Interviewer: The target is a bacterial DUF218 domain-containing protein, with this sequence: MEKTKERSVTQFHAILVPGGGLLKNGRLPSWTKRRLDLAIERHNAKGYIIALSAGTVYKPPPLNGKGFPLFESVAAAEYLAARGINPKRILTEKCSYDTIGNAYFSRVIHTEPRGWSRLLVITSAFHMPRTRAIFEWVYSLTPLPLPVELAFEAASDTGLEQGLLKLRIEKEKRGLNELLATKRGIHTLEEFHQWLYSKHNAYATALNPRKLSGDVLRTY

The starting design is a 68-residue minibinder: MLKELKILVKQAAKEKDRFKIYQKLNIIFNFISNKYPDPKEIEKQLKKLLGKYYERFKFYFDFLIKLN

Backbone model:
Amino acid sequence: MEKTKERSVTQFHAILVPGGGLLKNGRLPSWTKRRLDLAIERHNAKGYIIALSAGTVYKPPPLNGKGFPLFESVAAAEYLAARGINPKRILTEKCSYDTIGNAYFSRVIHTEPRGWSRLLVITSAFHMPRTRAIFEWVYSLTPLPLPVELAFEAASDTGLEQGLLKLRIEKEKRGLNELLATKRGIHTLEEFHQWLYSKHNAYATALNPRKLSGDVLRTY
Amino acid sequence: MLKELKILVKQAAKEKDRFKIYQKLNIIFNFISNKYPDPKEIEKQLKKLLGKYYERFKFYFDFLIKLN
């Protein structure tokens, strides 16, 4: 044998793929499919893929025929399974509505309880600077039961409409600046939890109301 | 973590905004279902955690179990 200390292949416990929205018809946009295609290429059959995101705060979620929200992570999981990924190796994170939530809920629901310490995060190149900053911050929050190694790989932006890409890059820059202010004073999971449910727009305060069909409401 | 989930149950029970209710139920469900692989055990644990509020939210939990 000879594990020659080659570093050609790092076996990740999981590949994490943030969602990129859903089109009105519930289909995945092209930039999300590119993230997932890269995840398929990097997938080792012994590892997992965690599809992230319930939705986004920037638009109402598409609804199914019973008026329940469609989840970005579920659509992503269906895409992966249709392309040959073993469904037992696919996890769906269905709690988050932004990238900070992607990092937090993936850690506290999926990766930390499983003792997973080698993770690959795949997102679009335009999104990578903020994604890296968020995941590095959230996965550094104490207590740290195990050190976690985060690797990052970007799916290409090639083929995206240039005006949309420029607008999105500008939005990413603003979000990164806001993150630098937000993370000041938040160093523990407990502090993060208190901040998330008291002050974060996606999780603490009223979202823009999204009207659901009457059928689902009658169960309340 | 159980303490935090009980707080979310009380918050969901008081909440008026449908999306905020669903957000809290999603969190509750995902923590329980990640811990228990069997749908019958998930339902049992949700009944235990939510108590009298379970029937109010059962239709949404049945939807989530189907996705799981």

What does the site look like?

Designer: It spans loops and helices of the target. The loops present Pro61, Phe68, Pro69, Phe71, Cys95 and Tyr97, while the helices add Phe105, Val108, Ile109 and Tyr197. All the structures and outcomes here are computed predictions, with no laboratory measurement behind them. Each step is compared with the parent, meaning the best design so far.

Interviewer: The first step puts methionine in place of the binder's Arg18. What happens?

Designer: It ranks level with the parent, so arginine stays. Neither side chain keeps a steady contact with the target from this spot on helix 2, which probably explains why removing the charge matters so little.

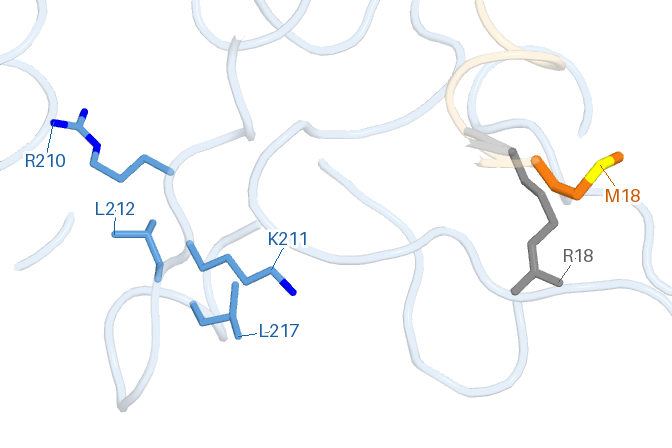
Methionine (orange) in place of Arg18 (gray), with target residues Arg210, Lys211, Leu212 and Leu217 in blue. Throughout, dashed lines are the polar contacts of just the one model drawn; a bond that most other predictions lack is treated as absent in the text.

Interviewer: And next door, glutamine in place of Phe19?

Designer: Another tie, and the parent stands. Phenylalanine rests against the target's Pro61, whereas glutamine only grazes Pro61 and Leu63. The binder's Tyr22 picks up a contact with target Phe68, which may compensate.

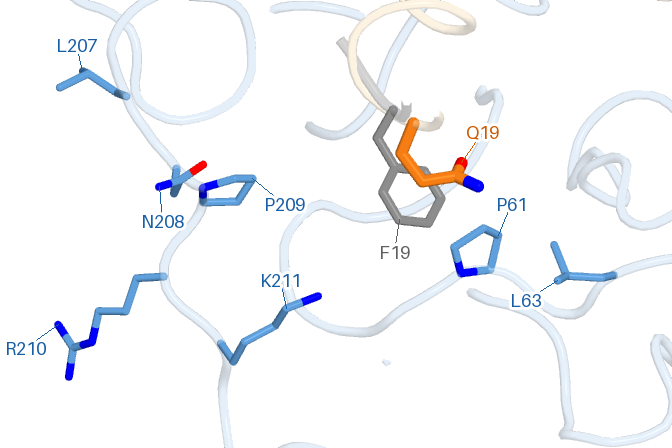
Glutamine in place of Phe19, with target residues including Pro61 and Leu63.

Interviewer: What about serine in place of Phe19?

Designer: That is a large predicted loss, and it is dropped. The binder can no longer be placed reliably, so there are no new contacts to read. Since glutamine is tolerated, serine may simply be too short to reach the target's Pro61.

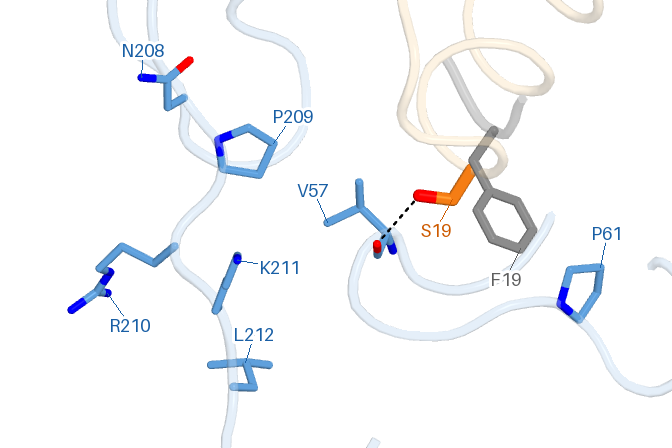
Serine in place of Phe19, with target residues including Val57, Pro61 and Pro209.

Interviewer: Next come tryptophan in place of Ile27 and leucine in place of Tyr60.

Designer: The pair ranks far lower and is discarded. In the parent, Ile27 on helix 2 nestles against the target's Cys95, Phe105 and Tyr197, while Tyr60 on helix 4 meets its Phe68 and Pro69. The variant has no dependable placement. Tryptophan could be too bulky, or leucine a poor substitute for a flat ring, but the effects cannot be separated.

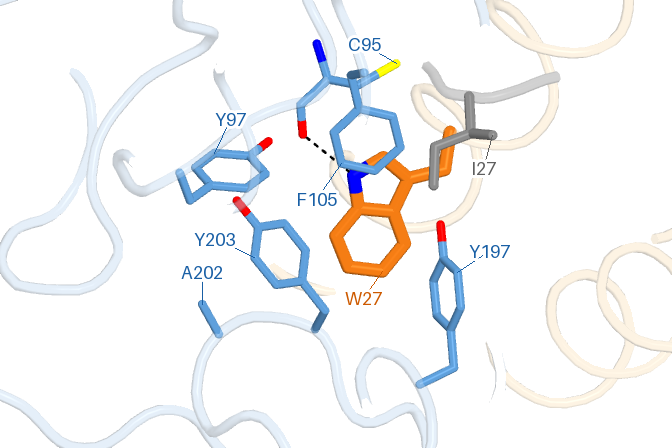
Tryptophan in place of Ile27, with target residues including Cys95, Phe105 and Tyr197.

Interviewer: On helix 1, how does leucine in place of Glu4 fare?

Designer: It outperforms the parent in silico and is carried forward. Glutamate lies against the target's His193, while leucine settles on its Tyr197. The binder's Phe31 also gains contact with target Phe105. A nonpolar side chain plausibly suits this aromatic patch better than a charged one, which is costly to shield from water.

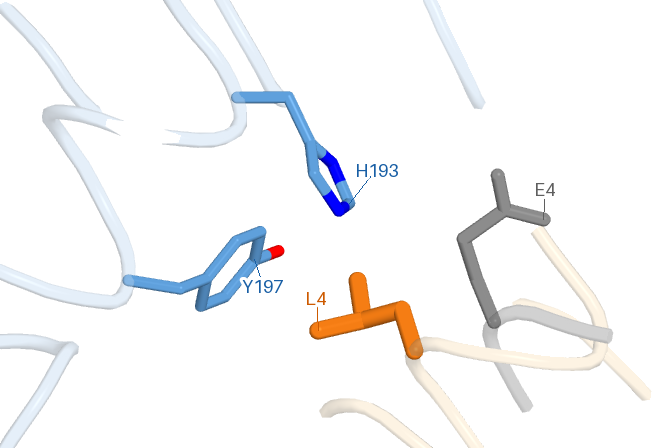
Leucine in place of Glu4, with target residues His193 and Tyr197.

Interviewer: Then arginine in place of Gln23, together with tyrosine in place of Phe63?

Designer: A predicted gain, and both join the parent. On helix 2, Gln23 touches the target's Tyr97 and hydrogen bonds to the backbone of its Ala202. Arginine lies along both Tyr97 and Val57, though that bond is not seen at this step. On helix 4, tyrosine keeps the ring contacts with target Phe68 and Phe71, and its hydroxyl allows a hydrogen bond to the backbone of Pro69. Either change, or both, could be responsible.

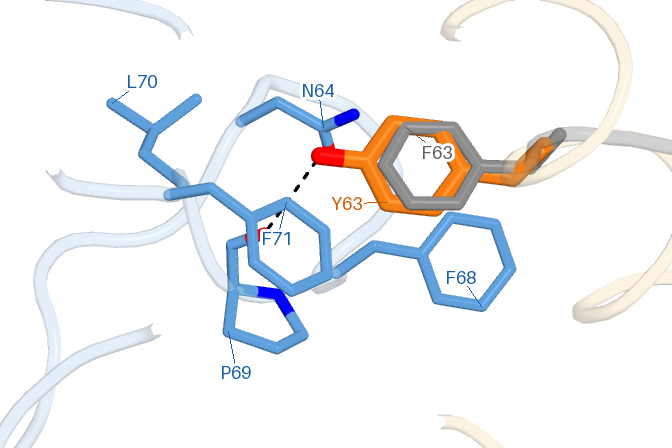
Tyrosine in place of Phe63, with target residues including Phe68, Pro69 and Phe71.

Interviewer: What does valine in place of that new Tyr63 do?

Designer: It ranks lower, so tyrosine stays. Valine still touches the target's Phe68 but loses Phe71 and the bond to Pro69. The whole binder shifts, and among other rearrangements its Asn26 trades a hydrogen bond with target Tyr97 for one with the backbone of Lys94. A short, branched side chain seems unable to span this loop as a ring does.

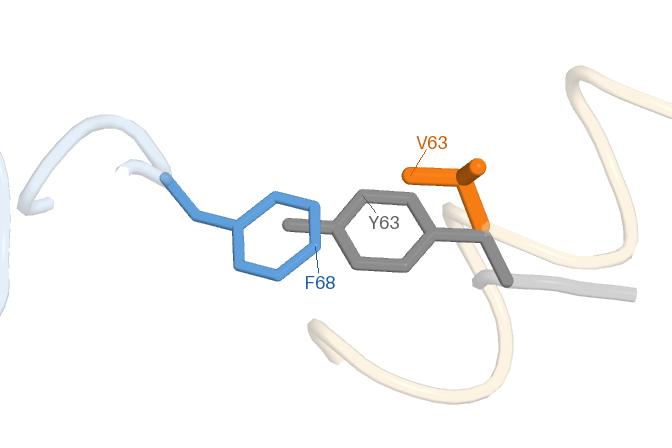
Valine in place of Tyr63, with target Phe68 and the old binder laid onto the new pose.

Interviewer: How about valine in place of Phe19, plus phenylalanine in place of Tyr60?

Designer: This underperforms badly in silico, and neither is kept. Phe19 by now touches the target's Pro61 and Leu63, while valine holds no lasting contact. Phe60 preserves the contacts with target Phe68 and Pro69. Elsewhere, the binder loses touch with target Val57 and Leu207, along with its hydrogen bond to Tyr97. The contacts cast suspicion on valine, but the missing hydroxyl could matter too.

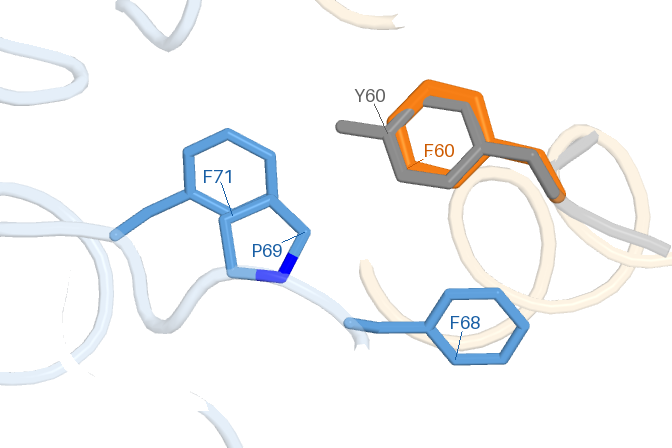
Phenylalanine in place of Tyr60, with target residues Phe68, Pro69 and Phe71.

Interviewer: And tryptophan in place of Phe31, with valine in place of Tyr60?

Designer: The predicted loss is large, leaving the parent as it is. Phe31 on helix 2 covers the target's Phe105, Val108 and Ile109, and tryptophan gives up Phe105. Val60 loses target Pro69 and only skims Phe68. The hydrogen bonds from the binder's Asn26 and Tyr63 also disappear. Both patches are disturbed, so neither change can take the blame alone.

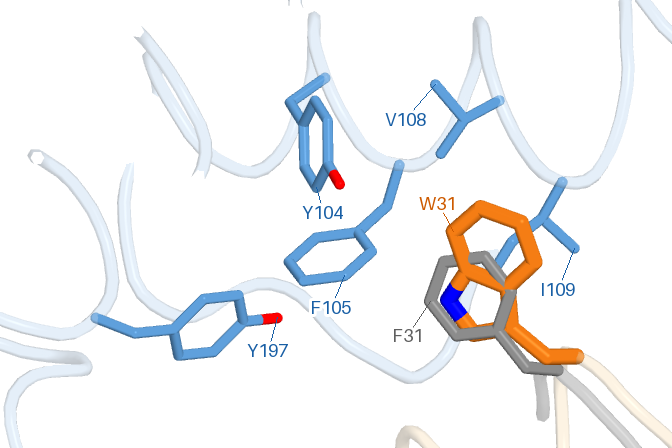
Tryptophan in place of Phe31, with target residues including Phe105, Val108 and Ile109.

Interviewer: What comes of lysine in place of Gln11 and phenylalanine in place of Tyr63?

Designer: The ranking hardly moves, and the parent is retained. On helix 1, Gln11 touches the target's Thr205 and Leu207, and lysine keeps only Thr205. Phe63 holds target Phe68 and Phe71 without the bond to Pro69. That suggests the ring matters more than the hydroxyl, although lysine could be masking an effect.

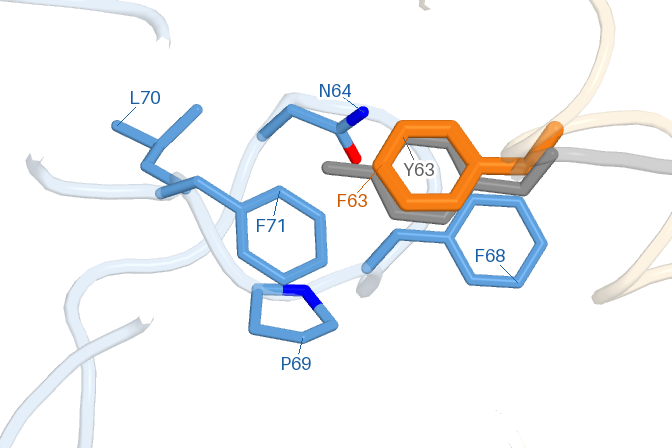
Phenylalanine in place of Tyr63, with target residues including Phe68, Pro69 and Phe71.

Interviewer: Now tryptophan in place of Arg23?

Designer: It ranks far lower, and arginine remains. Both touch the target's Tyr97, but tryptophan exchanges Val57 for Pro209, and the binder's Gln11 loses target Leu207. This spot may prefer a flexible side chain with a polar tip, like arginine or glutamine, to a broad, rigid ring.

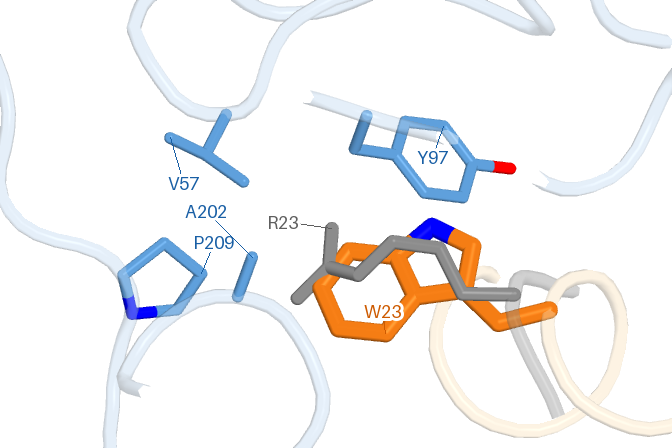
Tryptophan in place of Arg23, with target residues Val57, Tyr97, Ala202 and Pro209.

Interviewer: Further along helix 2, what about tyrosine in place of Asn30?

Designer: It performs about the same in silico and is not adopted. Asparagine touches the target's Cys95, and tyrosine reaches Lys94 as well. Other contacts appear, including binder Leu8 against target Tyr197, while the one with target Leu207 goes. Extra contact does not automatically mean a higher rank.

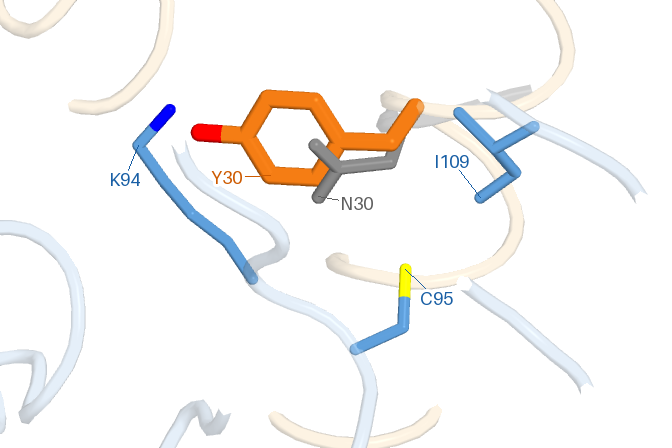
Tyrosine in place of Asn30, with target residues Lys94, Cys95 and Ile109.

Interviewer: And leucine in place of Phe31?

Designer: There is no clear predicted gain or loss, so phenylalanine stays. Its contacts with the target's Phe105, Val108 and Ile109 dwindle to a light touch on Ile109. The binder's Leu8 reaches target Tyr197, perhaps making up the difference, or the ring may contribute less than its contacts imply.

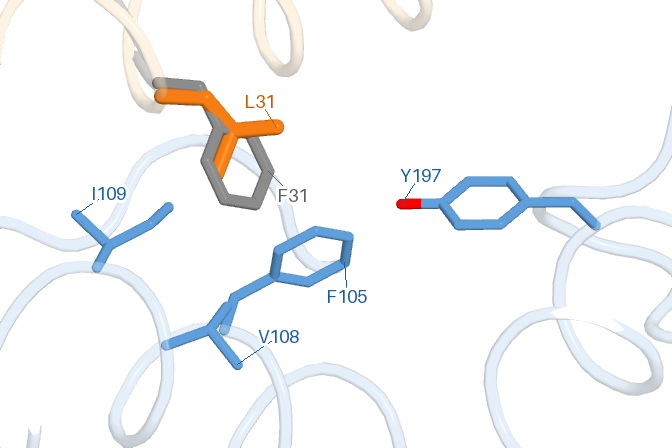
Leucine in place of Phe31, with target residues Phe105, Val108, Ile109 and Tyr197.

Interviewer: On helix 4, how does tyrosine in place of Leu64 do?

Designer: It underperforms in silico and is set aside. Leucine touches the target's Phe71, and tyrosine adds Phe68. However, the binder's neighbouring Tyr63 lets go of target Phe71 and Pro69, bonding to the target's Asn64 instead. Binder Asn26 also switches from target Tyr97 to the backbone of Lys94. The larger ring appears to gain its contact by displacing its neighbour.

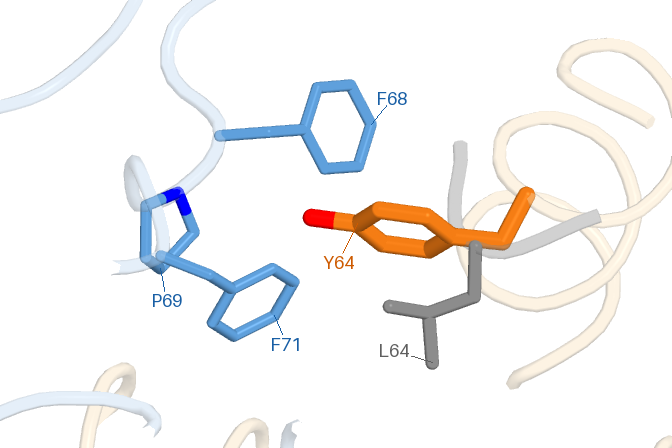
Tyrosine in place of Leu64, with target residues Phe68, Pro69 and Phe71.

Interviewer: What about aspartate in place of Phe59, on the same helix?

Designer: That ranks higher and becomes the parent. Phenylalanine leans on the target's Phe68, while aspartate scarcely reaches it, so the contacts don't explain the result. A negative charge might suit the target's nearby Lys66, but no salt bridge is seen.

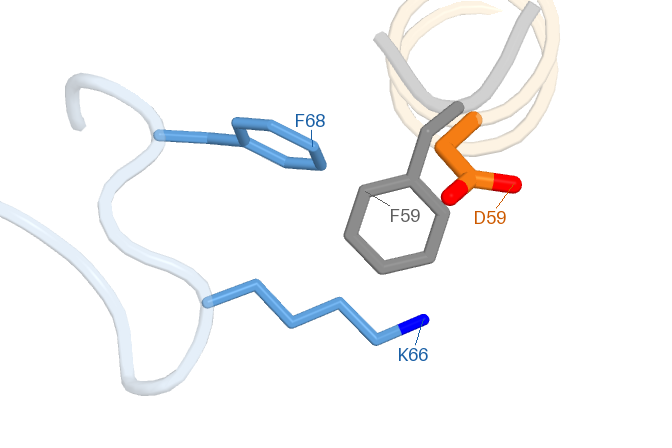
Aspartate in place of Phe59, with target residues Lys66 and Phe68.

Interviewer: Back on helix 2, tryptophan in place of Asn26?

Designer: It brings a large predicted loss and is rejected. Asparagine sits against the target's Phe71 and hydrogen bonds to its Tyr97. With tryptophan, the binder's position becomes uncertain. A likely reading is that a double ring cannot fit where the small amide does.

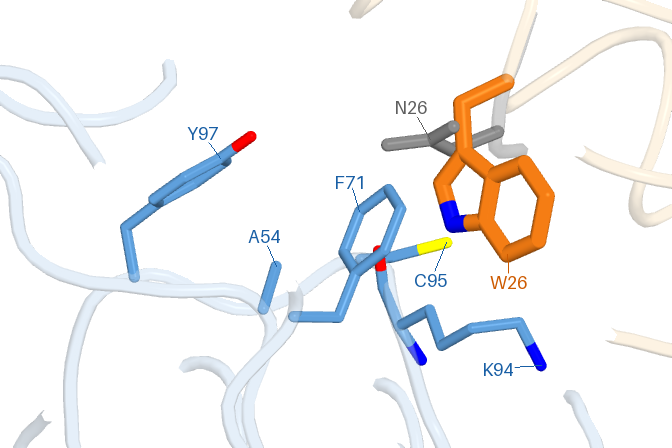
Tryptophan in place of Asn26, with target residues including Phe71, Cys95 and Tyr97.

Interviewer: And glutamate in place of Phe19, with glycine in place of Asn34?

Designer: Together they rank lower, so the parent holds. Glutamate only brushes the target's Lys59, Pro60 and Pro61, where phenylalanine rests on Pro61 and Leu63. On helix 2, Asn34 hydrogen bonds to target Arg114 and the backbone of Ile109. Glycine loses both bonds and tends to loosen helices. The binder's Ile27 also loses target Cys95, although its Asn26 and Asn30 gain contacts nearby. Either change could account for the decline.

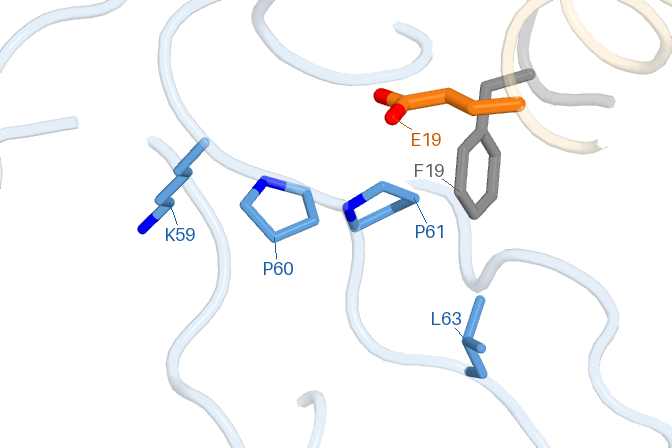
Glutamate in place of Phe19, with target residues Lys59, Pro60, Pro61 and Leu63.

Interviewer: Which design comes out best overall?

Designer: The one with leucine in place of Glu4, arginine in place of Gln23, aspartate in place of Phe59 and tyrosine in place of Phe63. It ranks far higher than the start, and its interface is predicted with confidence. In this model, its Arg23 also hydrogen bonds to the backbone of target Ala202.

Its sequence is: MLKLLKILVKQAAKEKDRFKIYRKLNIIFNFISNKYPDPKEIEKQLKKLLGKYYERFKDYFDYLIKLN

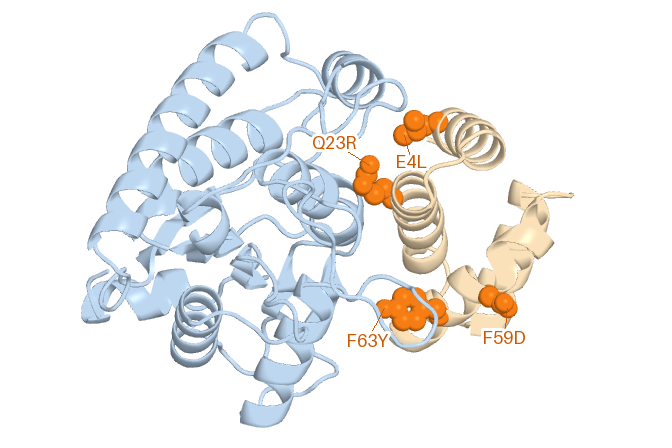
The final complex, with the target pale blue, the binder pale orange and side chains that differ from the start as orange spheres.

Interviewer: So what does this target want from a binder?

Designer: The predictions favor an interface carried by helices 2 and 4. The binder's Tyr22, Tyr60, Tyr63, Leu64 and Leu67 cover the target loop from Phe68 to Phe71, with a ring preferred at 63 and leucine over tyrosine at 64. Beside them, aspartate outranks phenylalanine at 59.

Against the target's Tyr97, they favor a long, flexible, polar side chain at binder position 23 and a small hydrogen-bonding one at 26. Position 19 seems to need enough length to reach target Pro61, with phenylalanine or glutamine serving. Facing the target's helices, nonpolar leucine is favored at binder position 4, Ile27 and Phe31 supply packing, and Asn34 supplies hydrogen bonds. Tyrosine at 30 and leucine at 31 are tolerated.

The predictions argue against tryptophan at 23 or 26, serine at 19 and valine at 63. Keeping the binder's Ile27, Asn34 and Tyr60 also looks prudent, though the evidence for those comes only from paired changes.